Binding a strand edge on ribosomal protein bL25

How does a small protein hold on to a surface where exposed backbone, oily side chains and charges of both signs lie close together? Each polar group it covers gives up water and needs a new partner, while each oily patch needs a matching shape. That is the problem posed by our target, large ribosomal subunit protein bL25 from Saprospirales.

The target sequence, possibly a single domain: MEIIALQGRRKENSGKVEATKIRRNGQVPAIMYKSGGSEPIQFTLDATEIRPLIFTPKFKMAEITVNGTTHKCIVKDIQFHPVSEAVLHIDFLELVPGIKFKATVPLRFAGQAPGVKAGGKFIPRMRSVNILTTPDKVVDEINADISAMDLGSTLRIRDISGVDGVEITNPAAVPIASIEIPRALKAGK

The starting binder, 65 residues long: MTDEELAELLDSARLRFPQSPDVAILEIKKGGEVYAEPKLNPNDPDFGEQIKAFIEEVKERLKSQ

A model of the two together, with the target as the first chain:
């Protein structure tokens, strides 16, 4: 999981006039909700640091320091102007220690399949998996070992090695990869 | 239509991240209403390019009206 470190400044006031003033000062108004339902934190971020990040493929998690306290959060909502590309507002959800949350992470395949060496074709069937975990245990990817895959093998969710503190919530029988058997004589050439 | 006129016509864009696999929702608002709401894959390496390309398509569509 790529986690981006950001510095936030606590916001004392809210409202339309204050948001306009914040943006004129090169800042972006933001809010961090807590999964436990406590009062959200209002803060600002540097617009020049944020603007290039919102269009990257992995801007999902951040560690935001506000008033000397660092909060691990996920991005929930980014508002921007489609013509100027100015970032208008960002919503974050704080991940509370000890509280499970759901995430989707890339599925990576590791190792060399004997079925591929035998001329089979490796077919990935999933690109990501759903996990249920805590902020201190979250991982940025799940690795599935393909070293035991022979011709005609199917790898499924249940075949993924466990990661401590991480539960894969996809159904156990769902196929994640297979080795397709080559067509006869043409595959032998 | 000029870029300034487009900027006044379009209210905002919003990127929402539901906790579902491989989904981000790009919401384009015009005149206080949702004009377009495509779904994108935030794990796609060209995710940012897809956002920009869709916004350009909306701009082109509006310019041709």
């Amino acid at each position: 999981m790529e986690i981006i470190a950001l510095q936030g400044r606590r916001k004392e006031n809210s409202g339309k006039v204050e948001a306009t003033k914040i943006r004129r000062n090169g800042q972006v108004p933001a809010i961090m909700y807590k999964s436990g339902g406590s009062e959200p934190i209002q803060f600002t971020l540097d617009a020049t640091e944020i603007r290039p990040l919102i269009f990257t493929p992995k801007f999902k998690m951040a560690e935001i320091t506000v008033n000397g306290t660092t909060h691990k959060c996920i991005v929930k909502d980014i508002q921007f102007h489609p013509v100027s590309e100015a970032v208008l507002h960002i919503d974050f959800l704080e991940l509370v220690p000890g509280i499970k949350f759901k995430a989707t992470v890339p599925l990576r395949f590791a190792g060399q399949a004997p079925g591929v060496k035998a001329g089979g074709k490796f077919i990935p069937r999933m690109r990501s998996v759903n996990i249920l975990t805590t902020p201190d245990k979250v991982v940025d990817e799940i690795n599935a070992d393909i070293s035991a895959m022979d011709l005609g093998s199917t790898l499924r969710i249940r075949d993924i090695s466990g990661v401590d503190g991480v539960e894969i919530t996809n159904p156990a029988a769902v196929p994640i990869a297979s080795i397709e058997i080559p067509r006869a004589l043409k595959a032998g050439k | 239509m000029t870029d300034e006129e487009l900027a006044e016509l379009l209210d905002s864009a919003r990127l929402r991240f539901p906790q579902s696999p491989d989904v981000a929702i790009l919401e384009i608002k015009k005149g206080g209403e949702v004009y377009a709401e495509p779904k994108l894959n935030p794990n796609d390496p060209d995710f940012g390019e897809q956002i920009k390309a869709f916004i350009e398509e909306v701009k082109e569509r509006l310019k041709s009206q």

All structures and binding effects here are computational predictions, with no experimental measurements behind them.

At the start, the binder's first strand pairs with the target strand from K76 to F80, and its second helix lies against target F55, F80 and P82. Each variant makes two substitutions in the running best and is compared with it.

We begin with Q19D/K59R. Binder Q19, in a loop, grazes target K76, L93 and K102, while helical K59 rests on target V83. The result is a predicted gain, and both substitutions enter the running best. D19 forms a salt bridge with target K76, R59 only skims V83, and binder P21 settles on target K102 and A103, though binder D22 loses a hydrogen bond. The new charge pair is a plausible cause, but neither substitution is tested alone.

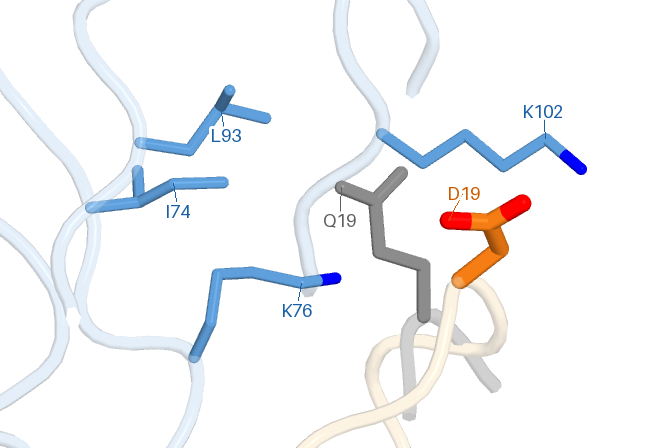
Q19D near target K76, L93 and K102, with the old side chain gray, the new one orange and target residues blue. The close-ups each come from a single predicted structure, whose polar contacts are dashed; some don't hold up in repeat predictions, and the text doesn't count them.

L10I/D19E changes two loop residues, one lying on target P82 and the other bridging to target K76. The model gives a large loss. I10 hardly reaches P82, E19 drops the salt bridge, and binder A7 loses its contacts. Both substitutions preserve chemical character, so shape and reach probably matter here.

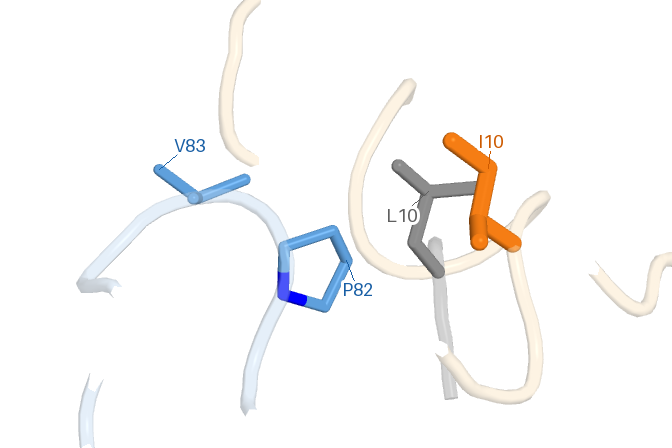
L10I beside target P82 and V83.

Next is F17W/N43L. The binder's strand residue F17 covers target V75, K76 and I78, and loop residue N43 hydrogen-bonds to target K60. Binding is predicted to weaken sharply. W17 keeps the packing but loses a hydrogen bond to K76, while L43 shifts to target P106 and S128. Leucine's side chain cannot hydrogen-bond, and the larger ring may strain the strand pairing.

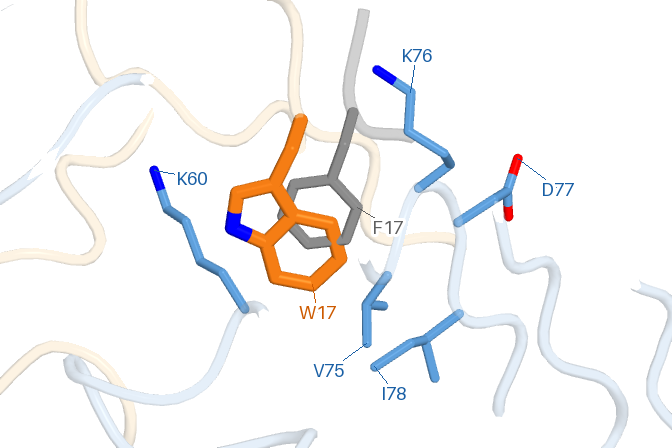
F17W with target V75, K76, D77 and I78.

In L15F/D22A, binder L15 pairs its backbone with target I78 and packs against F80, while loop residue D22 brushes target T104 and N130. By the model, this variant is far less likely to bind. No reliable pose emerges; one possibility is that phenylalanine crowds the paired strands.

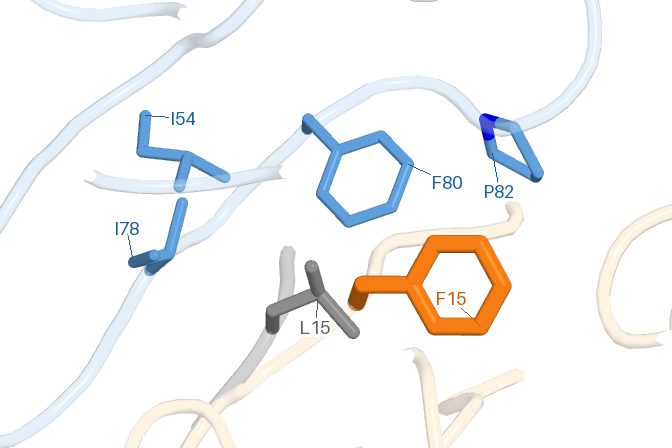
L15F among target I54, I78, F80 and P82.

P21M/I55L replaces the loop proline on target K102, A103 and N130 and the helical isoleucine on target F80 and P82. The predicted loss is large, and the binder's placement becomes uncertain. Methionine may loosen the loop, or leucine's different branching may fit poorly.

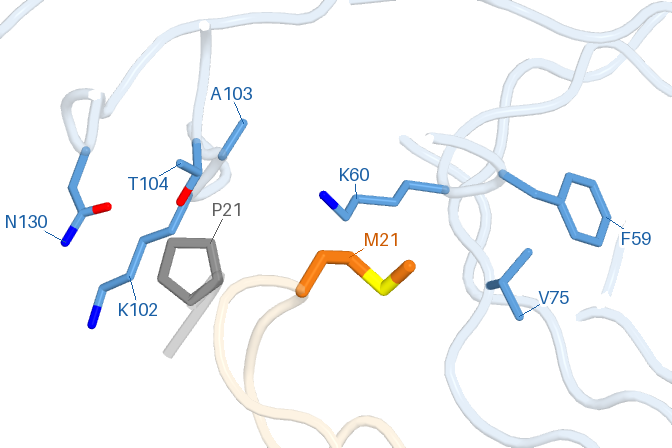
P21M near target K102, A103, T104 and N130, with the variant laid onto the earlier pose.

R16K/F17L alters neighbours in the binder's first strand: R16 lightly touches target K76 and D77, and F17 covers V75, K76 and I78. Predicted binding falls steeply, leaving no trustworthy pose. Together with the tryptophan variant, this suggests that phenylalanine's size suits position 17, though both tests include another change.

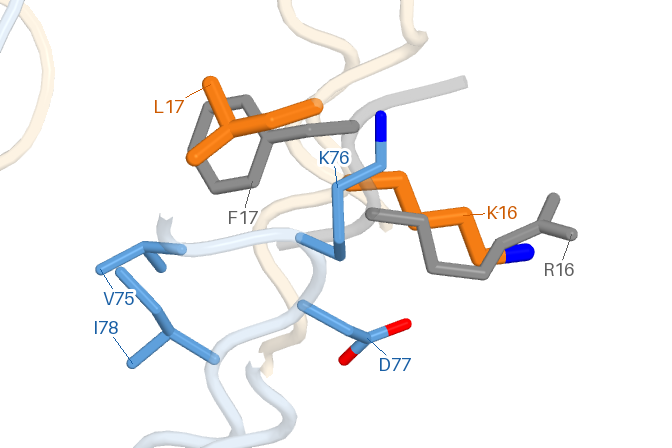
R16K/F17L beside target V75, K76, D77 and I78.

P42V/N43F changes the loop where binder P42 leans on target K60, and N43 touches K60 and T104. This brings a large predicted loss. V42 has no lasting contact, F43 moves to target R127, and binder P21 leaves K102 and A103. The loop may depend on proline's rigidity and asparagine's amide.

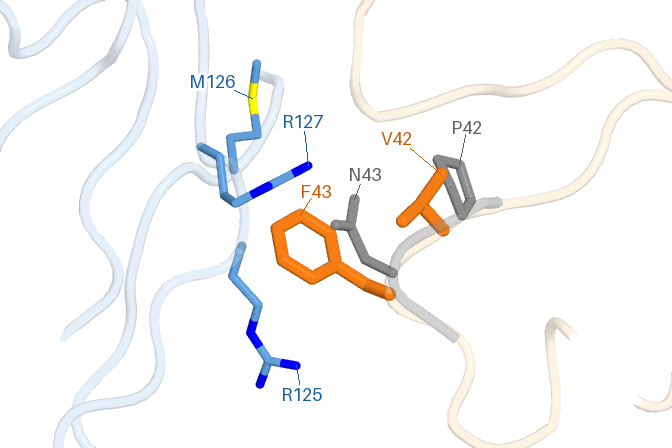
P42V/N43F near target R125, M126 and R127, with the old binder laid onto the new pose.

Now consider R14K/N43D. The binder's strand residue R14 forms a salt bridge with target D77 and lies against Q79; N43 bonds to target K60. The variant is predicted to bind much more weakly, and the model cannot place it with confidence. Lysine keeps the charge but lacks arginine's broad, flat end, and aspartate loses the amide's hydrogen-bond donor. Either could matter.

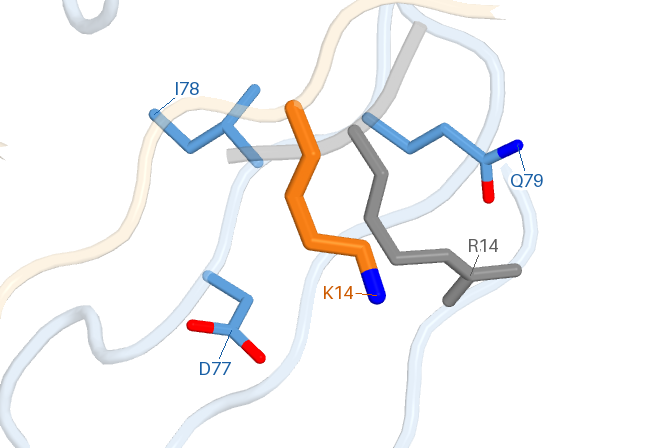
R14K with target D77, I78 and Q79.

R16E/P42Q reverses a binder charge near target K76 and D77 and removes the proline on target K60. The model finds binding far less likely and offers no dependable pose. Repulsion from D77 or a floppier loop could be responsible.

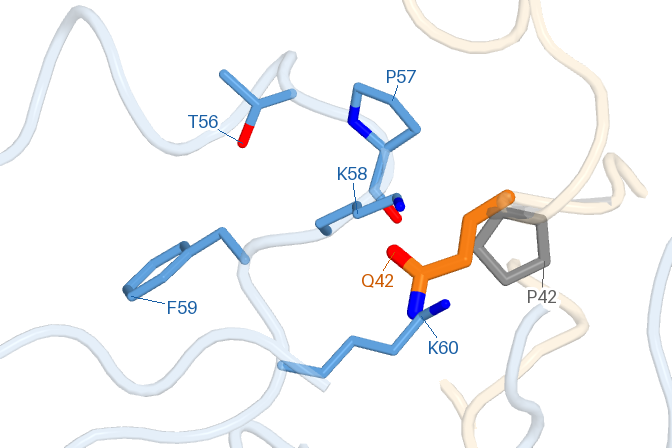
P42Q near target P57, K58 and K60, with the variant laid onto the earlier pose.

In P18R/K52D, the binder's loop proline grazes target K76, and its helical lysine lies on target F55. A large predicted loss follows. R18 finds no stable partner, D52 sits near the like charge of target E85, and binder G48 loses its backbone bond to F55. Repulsion plausibly displaces the helix, though losing the proline may contribute.

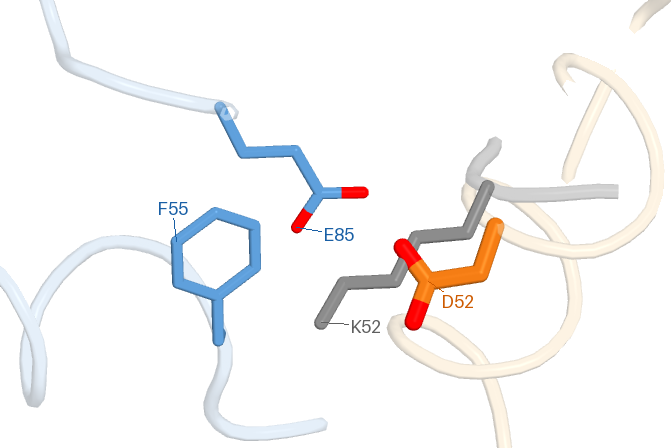
K52D with target F55 and E85.

R14A/K52A shortens the binder side chains that meet target D77 and F55. This is predicted to weaken binding greatly, and no convincing complex forms. Alanine can supply neither the salt bridge nor the long packing surface, which probably explains the result.

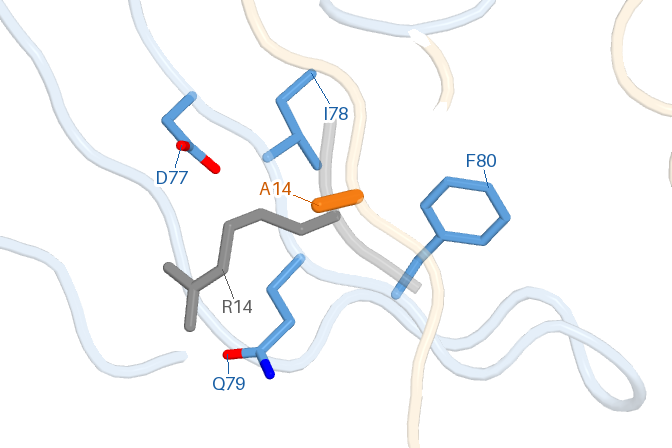
R14A beside target D77, Q79 and F80.

L26R/I51V changes L26, in the binder's second strand against target F80, and I51, in its second helix against target F55. The predicted loss is severe, with the pose unresolved. A charge beside one aromatic ring and less hydrocarbon beside the other could both be costly.

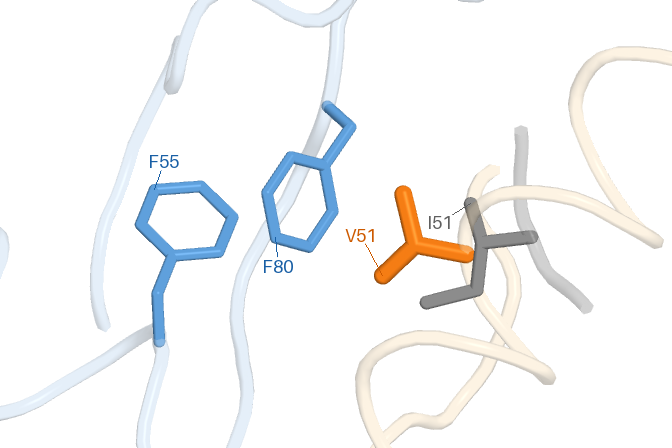
I51V with target F55 and F80.

A7E/L26F enlarges two binder residues: A7, in the first helix against target H81 and V83, and L26 on target F80. By the model, the variant is much less likely to bind. Without a credible pose, crowding is only a guess.

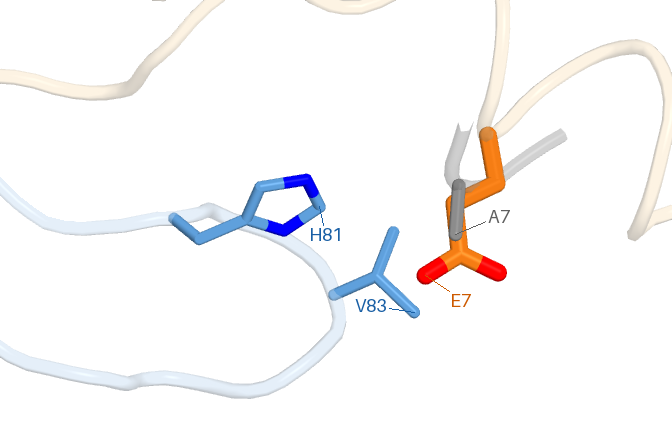
A7E beside target H81 and V83.

R14D/I55V changes the binder's partner for target D77 and trims the side chain on target F80 and P82. Predicted binding drops heavily, and no clear arrangement appears. Aspartate would face another acid, while valine may leave a gap.

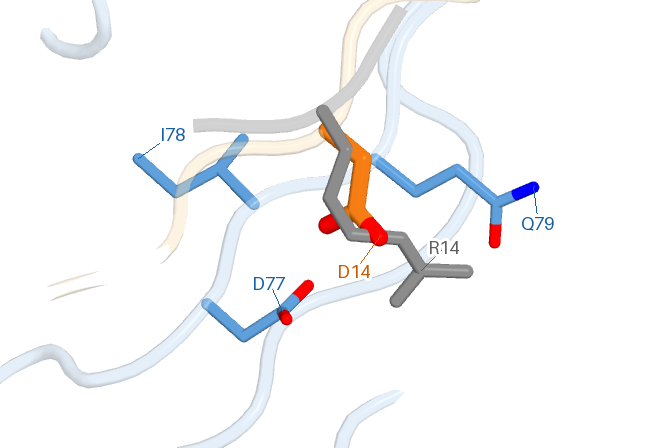
R14D near target D77 and Q79, with the variant laid onto the earlier pose.

L15R/L26E puts charges in place of two binder leucines that pack on target F80. The outcome is a large predicted loss, with no settled pose. Burying charges here is probably expensive, and the earlier phenylalanine variants hint that shape counts too.

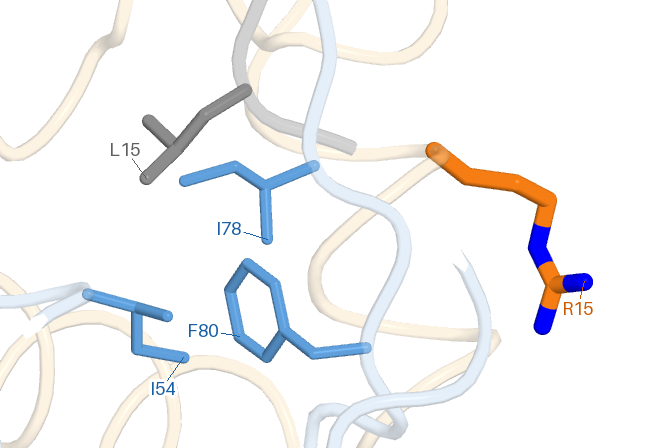
L15R near target I54, I78 and F80, with the variant laid onto the earlier pose.

S12Y/P38V changes two binder strand residues. S12 skims target Q79, F80 and P82, while P38 has no regular target contact. The pair is predicted to strengthen binding and becomes the running best. Y12 packs on Q79, and binder P21 and D22 gain hydrogen bonds to target T104 and N130. The ring probably adds useful surface, but V38, still off the interface, could act through the fold.

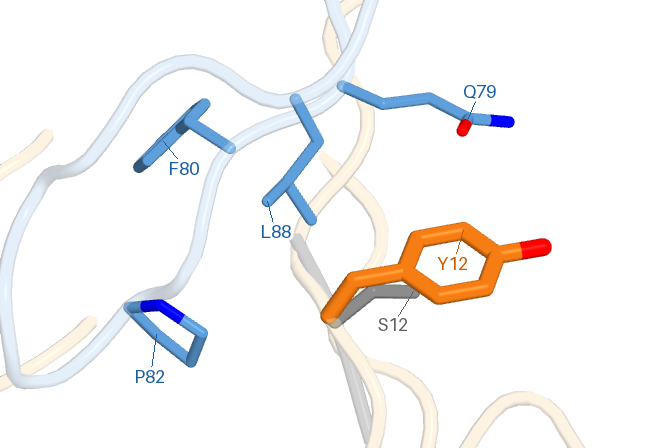
S12Y with target Q79, F80, P82 and L88.

E8K/K52R alters both binder helices. E8 makes no sustained contact, while K52 lies on target F55 and, in this running best, bridges to E85. Predicted binding is essentially unchanged, so the running best stays. R52 keeps both interactions and K8 remains off the target, though binder P21 loses its bond to T104. Either long, positive side chain seems to suit position 52.

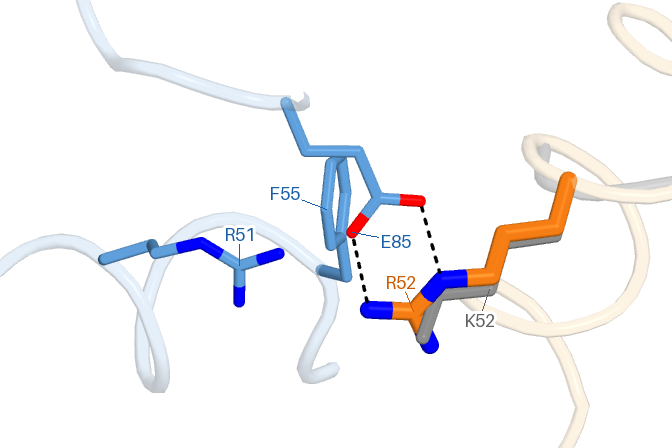
K52R with target R51, F55 and E85.

K52R/E60R repeats the substitution beside target F55 and E85 and changes binder E60, a helical residue without a steady partner. The prediction is about level, and neither substitution is kept. R52 again preserves the contacts, and R60 makes no lasting ones. A new salt bridge from binder D44 to target R127 brings no evident benefit.

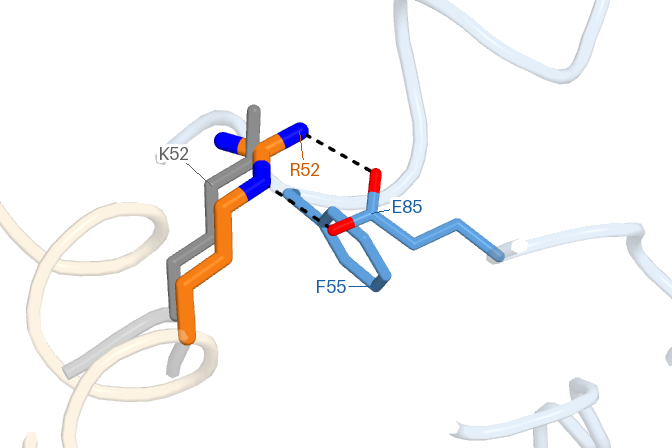
K52R beside target F55 and E85.

The best design overall carries S12Y/Q19D/P38V/K59R. It shows a large predicted gain over the start, and its interface is modelled with confidence.

Its sequence: MTDEELAELLDYARLRFPDSPDVAILEIKKGGEVYAEVKLNPNDPDFGEQIKAFIEEVRERLKSQ

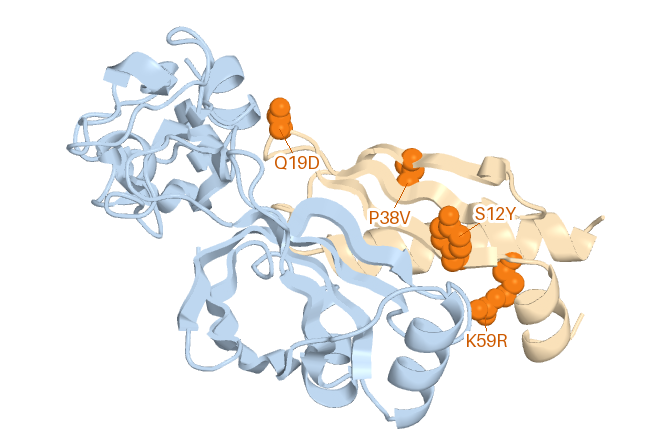
The final complex, with the target pale blue, the binder pale orange and side chains that differ from the start as orange spheres.

So what does this target want? Allowing for substitutions always coming in pairs, the predictions favor a binder strand whose residues 13, 15 and 17 pair with the backbone of target F80, I78 and K76. They favor closely fitted hydrophobic groups: binder F17 on target V75 and I78, L15, L26 and I55 around F80, I51 on F55, and A7 and L10 on V83 and P82.

Around this core, they favor binder R14 opposite target D77, the short acid D19 opposite K76, lysine or arginine at 52 opposite E85, and Y12 over Q79. In the binder's loops, they favor keeping prolines 18, 21 and 42 and the amide of N43. They argue against acids facing D77 or E85, charges against F80, and resizing the packed side chains, even by substitutions that look conservative.